Biochemist: How does a binder grip a mostly helical patch where exposed leucines sit among acidic side chains? The target is a bacterial DNA polymerase beta domain protein region, and the binder is a nanobody, numbered sequentially.

Target: MSVETRRLIAAITPILQRNRVVSAALFGSVARGEARPDSDLDLLVEFAPDVDLLDAAGLKLELEERLGRPVDLVSRRSLKPRLAPNILADCVPIL

Starting nanobody: QVQLQESGGGLVQAGGSLRLSCVASGRSISGLLLVWFRQAPGKERKFVAAILTKSTEYAESVKGRFTISRDNAKNTVHLQMNSLKPEDTAVYYCHSRDLFEREEYWGKGTQVTVSS

In silico complex, binder last:
């Protein structure tokens, strides 16, 4: 895991925790070590049961503001079966 | 207590534009998630747009046509609505949420009517 990826994880972990994320993993180009600095950050997340869609939108916006790059949040509960093998193959657990 | 008051609604022909404003009183909007929702008669309230500090999110149906913005100095959030369609007809509600304290506030709404 690169120094840049470890710093990214350290920056976002407190944000994930205060937004009631139970578990999280990186996937996509950042997880594969192929990302450019401006690449989307792709996260697979599991929320606590009381998190609603607006809370999730707030998390996405908070991450984007902190990082200055687009963030794609995929909820584990909303993960479509057709997409799951590709996403799960890339996952690097972070929370 | 935060109070939210919307303005700028009205009747407009399809293809036209409106600018909604929502003025907050009682506390600063700085640090709040600010949101516009809309509700057509007999339907559920639906998300339109949100802004945190500067990052924005939009419902797919309004992307490219609507722009949310905030003016912290005036304690105001705006929704610029361009290329309006009859499907945009609804009462538009301003909403704020303190993500840290889990408090939320709603405005009373402003009617937008788009005629064909």
């Amino acid at each position: 895991m690169s120094v840049e990826t470890r710093r990214l994880i350290a920056a976002i972990t407190p944000i994930l925790q205060r937004n009631r994320v139970v578990s999280a993993a990186l996937f996509g180009s950042v997880a594969r070590g192929e990302a450019r600095p401006d690449s989307d950050l792709d996260l697979l997340v599991e929320f606590a049961p009381d998190v609603d869609l607006l809370d999730a939108a707030g998390l996405k916006l908070e991450l984007e503001e902190r990082l200055g790059r687009p963030v794609d949040l995929v909820s584990r509960r909303s993960l479509k079966p057709r997409l799951a093998p590709n996403i799960l193959a890339d996952c690097v657990p972070i929370l | 207590q935060v109070q939210l008051q919307e303005s700028g609604g009205g009747l407009v022909q399809a293809g036209g534009s409106l600018r909604l404003s929502c003025v907050a009183s009682g506390r600063s909007i700085s640090g709040l998630l600010l949101v516009w929702f809309r509700q057509a008669p007999g339907k559920e309230r639906k998300f339109v747009a949100a802004i945190l500090t500067k990052s924005t999110e939009y419902a797919e149906s309004v992307k490219g046509r609507f722009t949310i913005s905030r003016d912290n100095a005036k304690n105001t959030v705006h929704l610029q609505m361009n290329s309006l369609k009859p499907e945009d007809t609804a009462v538009y509600y301003c909403h704020s949420r303190d993500l840290f304290e889990r408090e939320e506030y709603w405005g009373k709404g402003t009617q937008v009517t788009v005629s064909s």

Structural biologist: It has to cover greasy surface without leaving charges stranded. However plausible they seem, all these structures and binding effects are computed rather than measured.

Biochemist: Each mutant is compared with the parent sequence, meaning the best so far. Take serine 55 to alanine with glutamate 104 to serine. Ser55 in CDR2 touches target Leu61 and Glu65; Glu104 in CDR3 has no steady partner. Is binding up, down or flat?

Structural biologist: Up, in the prediction, so both edits stay. Ala55 keeps those contacts, including a backbone hydrogen bond to Glu65, and Ser104 grazes target Leu54. Shedding an acid near an acidic surface may help, but neither edit is isolated.

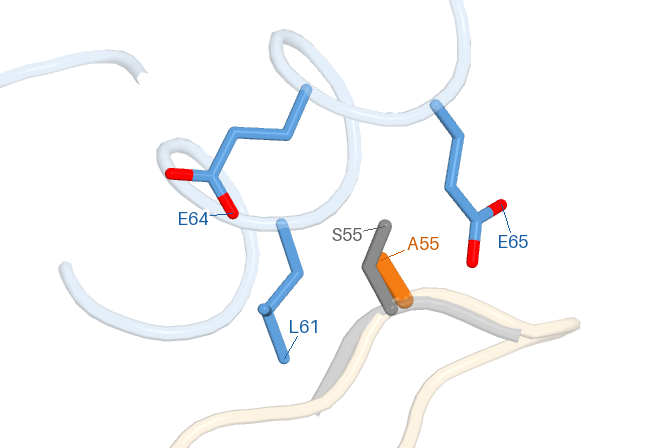
Serine 55 to alanine beside target Leu61, Glu64 and Glu65, with the old side chain gray, the new orange and the target blue. Here and below, any dashes link polar atoms that lie close in one sampled model; some don't hold up in repeat predictions, and the text doesn't count them.

Biochemist: Leu52 in CDR2 rests on target Leu61, Glu62 and Glu65, and Leu99 in CDR3 on target Gly58. Should leucine 52 to isoleucine with leucine 99 to serine be avoided?

Structural biologist: Yes, predicted binding drops sharply, and no reliable pose emerges. Altered branching and a smaller side chain could each loosen the packing.

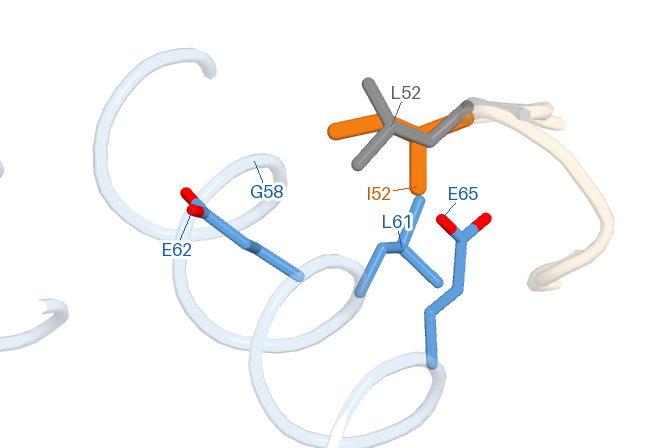
Leucine 52 to isoleucine, overlaid on the parent's pose, near target Leu61, Glu62 and Glu65.

Biochemist: In CDR3, His95 packs against target Leu54, which Ser104 brushes. How would histidine 95 to aspartate with serine 104 to tyrosine change the interaction?

Structural biologist: It should weaken it greatly; the model finds no convincing placement. A carboxylate against leucine is one possible cause, tyrosine's bulk another.

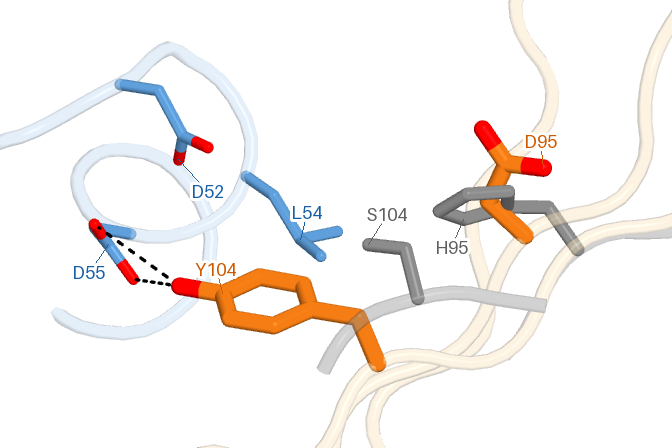
Histidine 95 to aspartate and serine 104 to tyrosine near target Asp52, Leu54 and Asp55.

Biochemist: Would threonine 56 to phenylalanine with serine 104 to tyrosine improve our hit? Thr56 in CDR2 only skims target Leu61, as Ser104 does Leu54.

Structural biologist: No, a large predicted setback, with the pose uncertain. Tyr104 recurs and is suspect, though either ring might crowd the interface.

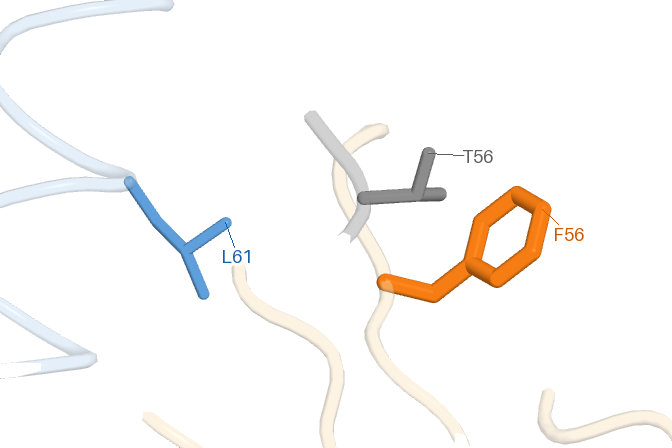
Threonine 56 to phenylalanine beside target Leu61.

Biochemist: Arg102 in CDR3 forms salt bridges with target Asp50 and Asp55 and lies against target Arg20. Does arginine 102 to tyrosine, with leucine 52 to methionine at the Leu61 contact, make a better or worse binder?

Structural biologist: A far worse one, computationally, with no dependable pose. Tyrosine cannot form those salt bridges, and methionine may fit less snugly.

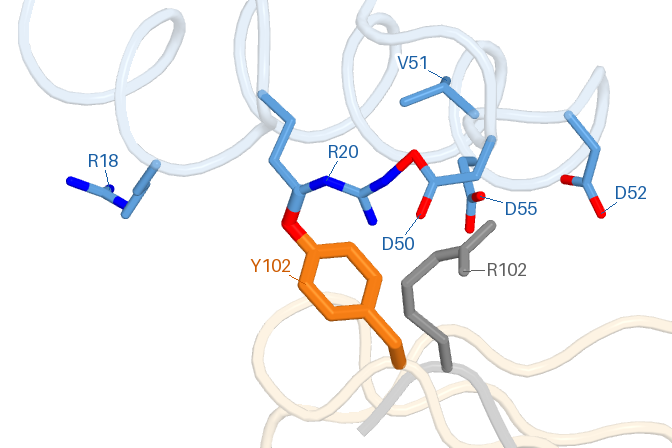
Arginine 102 to tyrosine near target Arg20, Asp50 and Asp55.

Biochemist: Histidine 95 to leucine alone, against target Leu54: up, down or flat?

Structural biologist: Predicted binding goes up, and Leu95 joins the parent sequence. The partner is still Leu54, which probably prefers hydrocarbon to a polar ring.

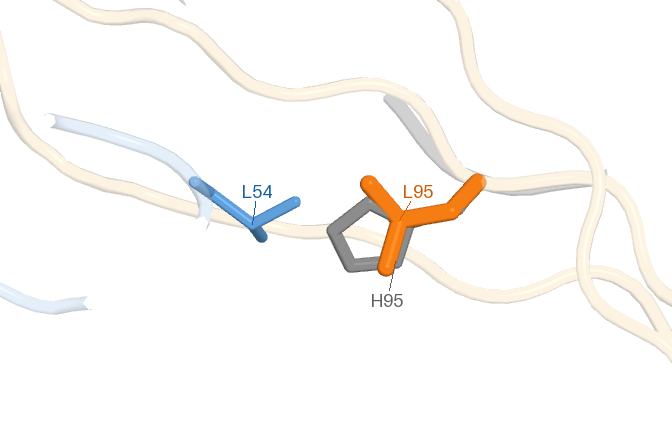
Histidine 95 to leucine beside target Leu54.

Biochemist: Lys54 in CDR2 touches target Glu65 and hydrogen-bonds to it through the backbone; Leu99 rests on Gly58. Should lysine 54 to arginine with leucine 99 to arginine be avoided?

Structural biologist: No, the pair boosts predicted binding, and both carry forward. Arg54 adds a hydrogen bond to Glu65's backbone. Arg99 still covers Gly58, hydrogen-bonds to its backbone and to target Asn19, and forms a salt bridge with target Glu62. Arginine's long stem and charged tip plausibly serve both packing and pairing.

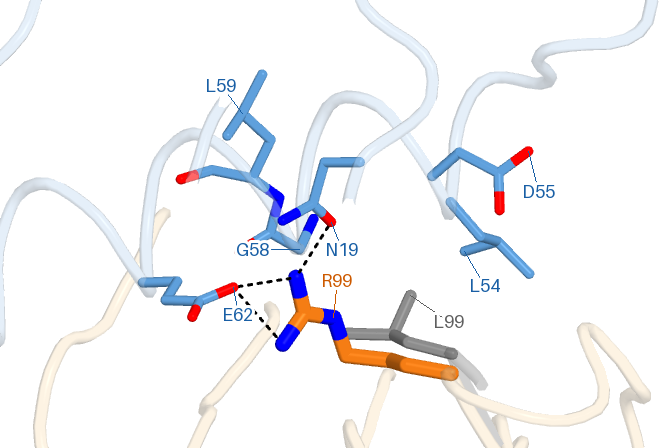
Leucine 99 to arginine near target Asn19, Gly58 and Glu62.

Biochemist: How would leucine 52 to proline affect the interaction, given Leu52's packing on target Leu61, Glu62 and Glu65?

Structural biologist: I expect a severe weakening, as no credible pose remains. Proline probably sacrifices that packing and may distort CDR2.

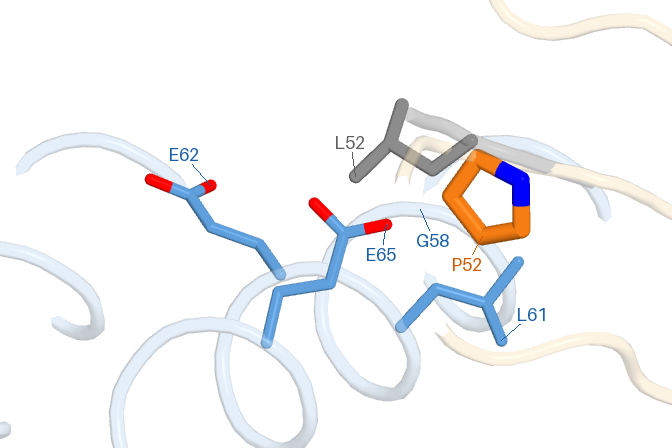
Leucine 52 to proline, overlaid on the parent's pose, near target Leu61, Glu62 and Glu65.

Biochemist: Thr53 in CDR2 hydrogen-bonds to target Glu65 through backbone and side chain; Phe100 in CDR3 has no steady contact. Would threonine 53 to tyrosine with phenylalanine 100 to arginine be an improvement?

Structural biologist: No, a lateral change in the model, so the parent sequence stays. Tyr53 trades those bonds for packing, and Arg100 finds no partner. Binder Arg54 exchanges a hydrogen bond for a salt bridge with Glu65, perhaps compensating.

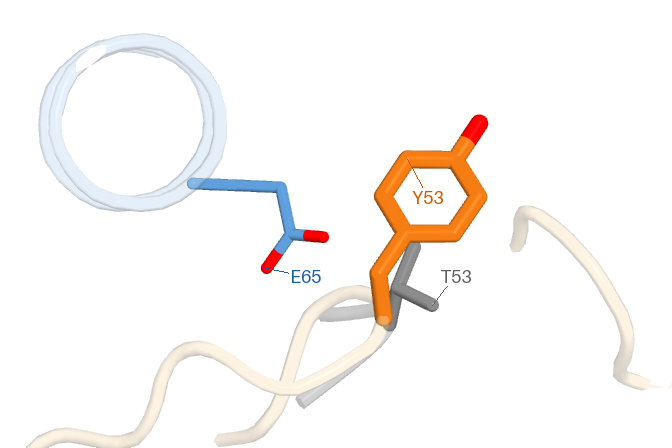
Threonine 53 to tyrosine beside target Glu65.

Biochemist: Arg99 engages target Asn19, Gly58 and Glu62, while Ser104 grazes Leu54. Better or worse with arginine 99 to leucine and serine 104 to aspartate?

Structural biologist: Much worse, as modelled. Leu99 keeps only the Gly58 packing, and Asp104 has no steady contact. Lost polar bonds and added negative charge may both contribute.

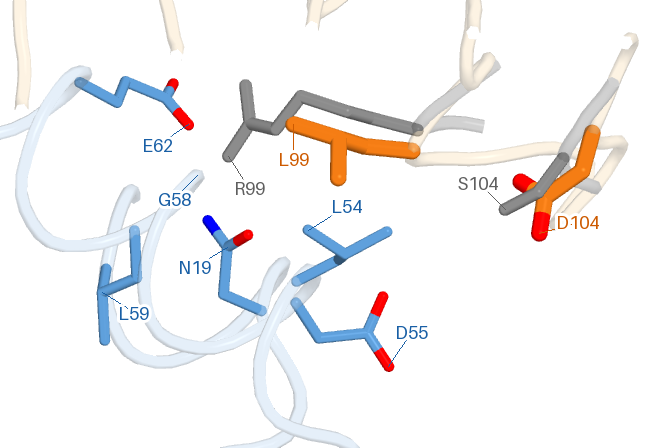
Arginine 99 to leucine and serine 104 to aspartate near target Asn19, Leu54, Gly58 and Glu62.

Biochemist: Arg97 in CDR3 pairs with target Asp52 and Asp55 and lies on Leu54. Arginine 97 to proline, plus leucine 52 to threonine at the Leu61 contact: up, down or flat?

Structural biologist: Far down, by prediction, without a trustworthy pose. Proline removes the charge and threonine offers less greasy surface; either could be responsible.

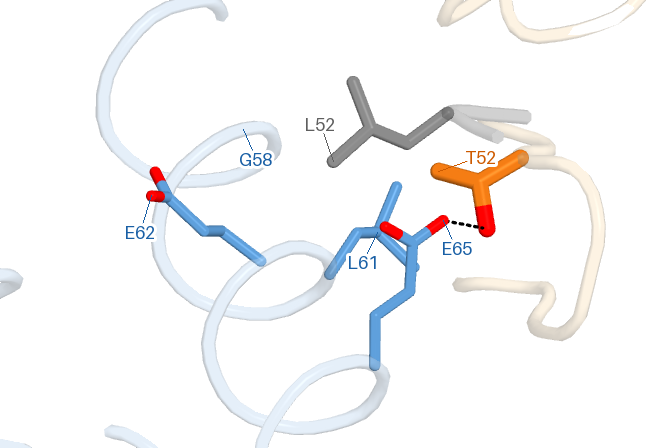
Leucine 52 to threonine near target Leu61, Glu62 and Glu65.

Biochemist: Should leucine 34 to methionine be avoided? Leu34 in CDR1 makes no lasting target contact.

Structural biologist: Not necessarily; it's predicted to be neutral and isn't kept. Met34 likewise stays off the target.

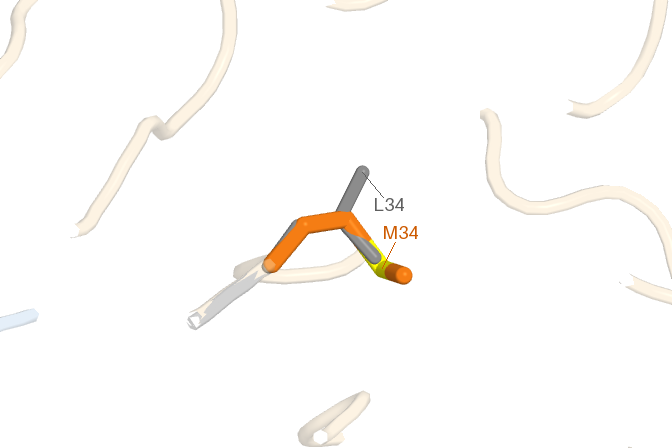
Leucine 34 to methionine, with no target residue close enough to draw.

Biochemist: What would leucine 95 to aspartate with arginine 99 to lysine do? Leu95 covers target Leu54; Arg99 reaches Asn19, Gly58 and Glu62.

Structural biologist: Weaken predicted binding greatly. Asp95 hardly reaches Leu54. Lys99 retains Asn19 and Glu62 but loses Gly58 and approaches target Arg18, a like charge. Both positions seem less well matched.

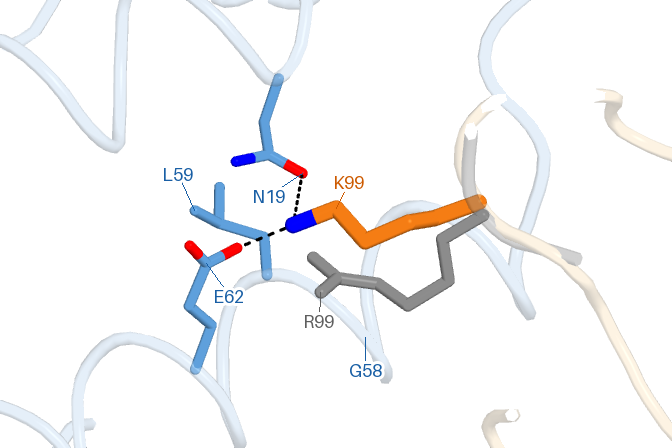
Arginine 99 to lysine near target Asn19, Gly58 and Glu62.

Biochemist: Would arginine 102 to lysine improve our hit? Arg102 bridges target Asp50 and Asp55 and packs against Arg20.

Structural biologist: No, a computed setback. Lys102 keeps the Asp55 bridge and a hydrogen bond to Asp50's backbone, but loses the Asp50 bridge and Arg20 packing. Arginine's broad, flat tip apparently matters beyond its charge.

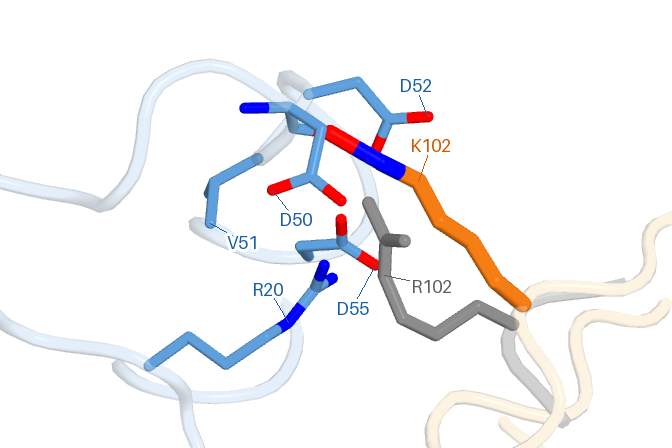
Arginine 102 to lysine near target Arg20, Asp50 and Asp55.

Biochemist: Better or worse with threonine 53 to leucine and arginine 102 to serine, where the parent holds target Glu65 and those two aspartates, respectively?

Structural biologist: Far worse, the model says. Leu53 merely packs on Glu65, and Ser102 scarcely reaches target Arg20 and Asp55. Since the Tyr53 mutant tolerates losing the same hydrogen bonds, I suspect Ser102 more.

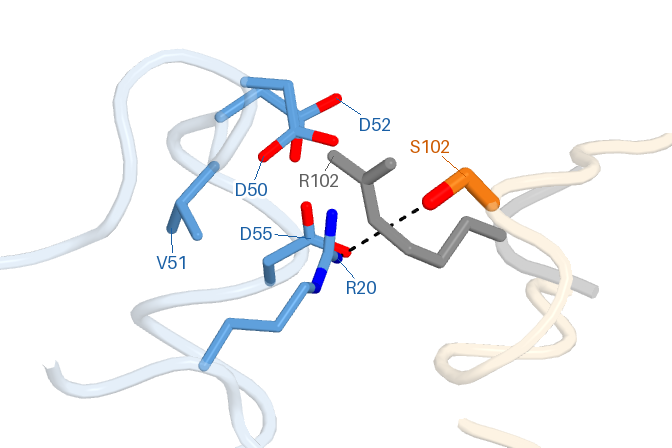
Arginine 102 to serine near target Arg20, Asp50 and Asp55.

Biochemist: Leu33 in CDR1 lightly touches target Leu54, Gly58 and Leu61. Leucine 33 to phenylalanine, with arginine 102 to aspartate at those salt bridges: up, down or flat?

Structural biologist: Down, in the prediction. Asp102 faces target Asp55, like charge against like. Phe33 packs on all three residues plus target Ala57, possibly softening the loss.

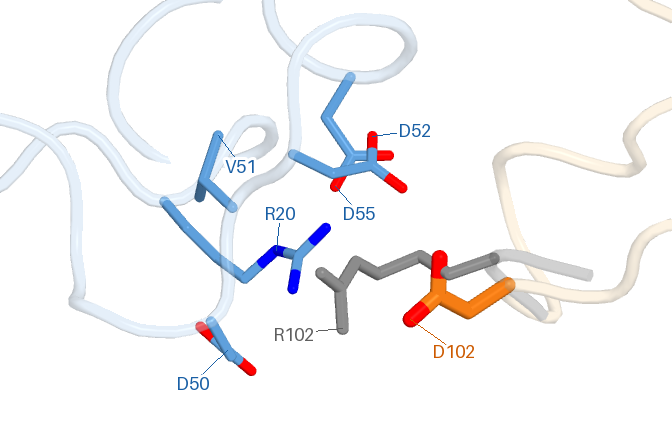
Arginine 102 to aspartate near target Arg20, Asp50 and Asp55.

Biochemist: At the same two contacts, should leucine 33 to isoleucine with arginine 102 to histidine be avoided?

Structural biologist: Yes, modelled binding falls steeply. Ile33 packs only on target Gly58. His102, shorter and mostly uncharged, forms neither salt bridge, which likely hurts.

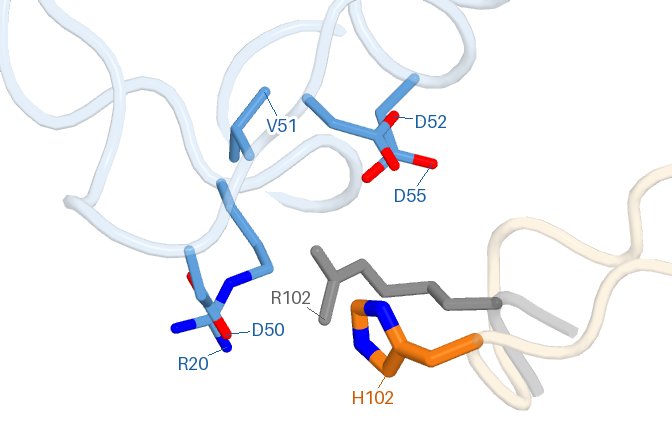
Arginine 102 to histidine near target Arg20, Asp50 and Asp55.

Biochemist: How would arginine 99 to threonine alone change things, given Arg99's bonds to target Asn19, Gly58 and Glu62?

Structural biologist: It should weaken binding. Thr99 just brushes Gly58, and binder Arg54 loses some contact with target Glu65. This suggests Arg99 contributes in its own right.

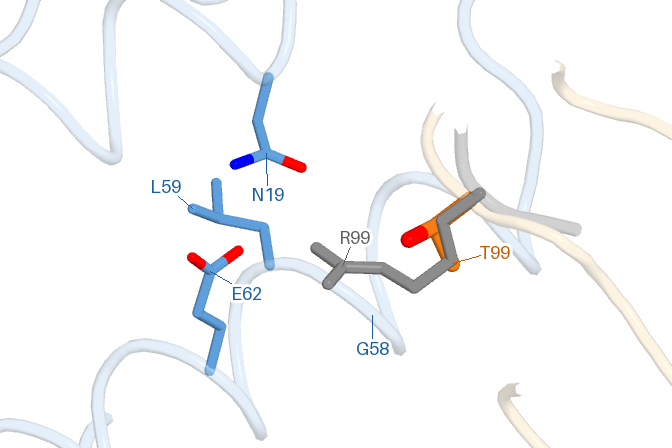
Arginine 99 to threonine near target Asn19, Gly58 and Glu62.

Biochemist: Which design is best overall?

Structural biologist: The one carrying Arg54, Ala55, Leu95, Arg99 and Ser104. It has a confident pose and is predicted to bind far better than the start.

Final nanobody: QVQLQESGGGLVQAGGSLRLSCVASGRSISGLLLVWFRQAPGKERKFVAAILTRATEYAESVKGRFTISRDNAKNTVHLQMNSLKPEDTAVYYCLSRDRFERESYWGKGTQVTVSS

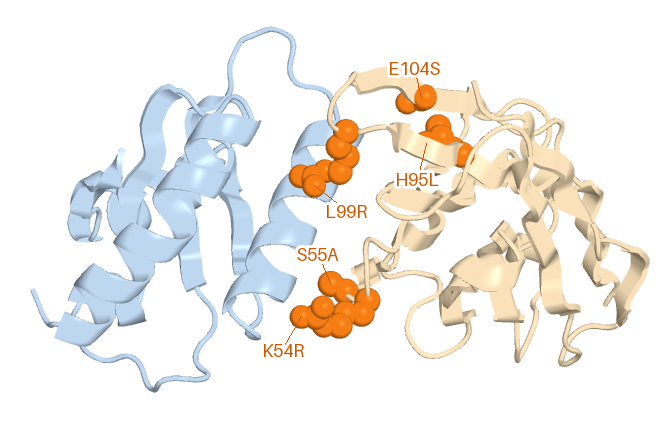
The final complex, with the target pale blue, the binder pale orange and changed side chains as orange spheres.

Biochemist: So what does this target want?

Structural biologist: The predictions favor hydrophobic cover for its leucines: binder Leu95 and framework Phe37 on target Leu54, and binder Leu52 on target Leu61. Around these they favor arginines, with binder Arg99 reaching target Glu62 and Asn19, and binder Arg102 reaching target Asp50 and Asp55. Binder Arg97 pairs with target Asp52 and Asp55, though it is never changed alone. Binder positions 53 to 55 hold target Glu65, largely through backbone bonds.

The predictions disfavor shortening Arg99 or Arg102, even to lysine at 102. Mutants that replace Leu52, put aspartate at 95, or put tyrosine or aspartate at 104 also fare poorly, though most of that evidence comes from paired edits.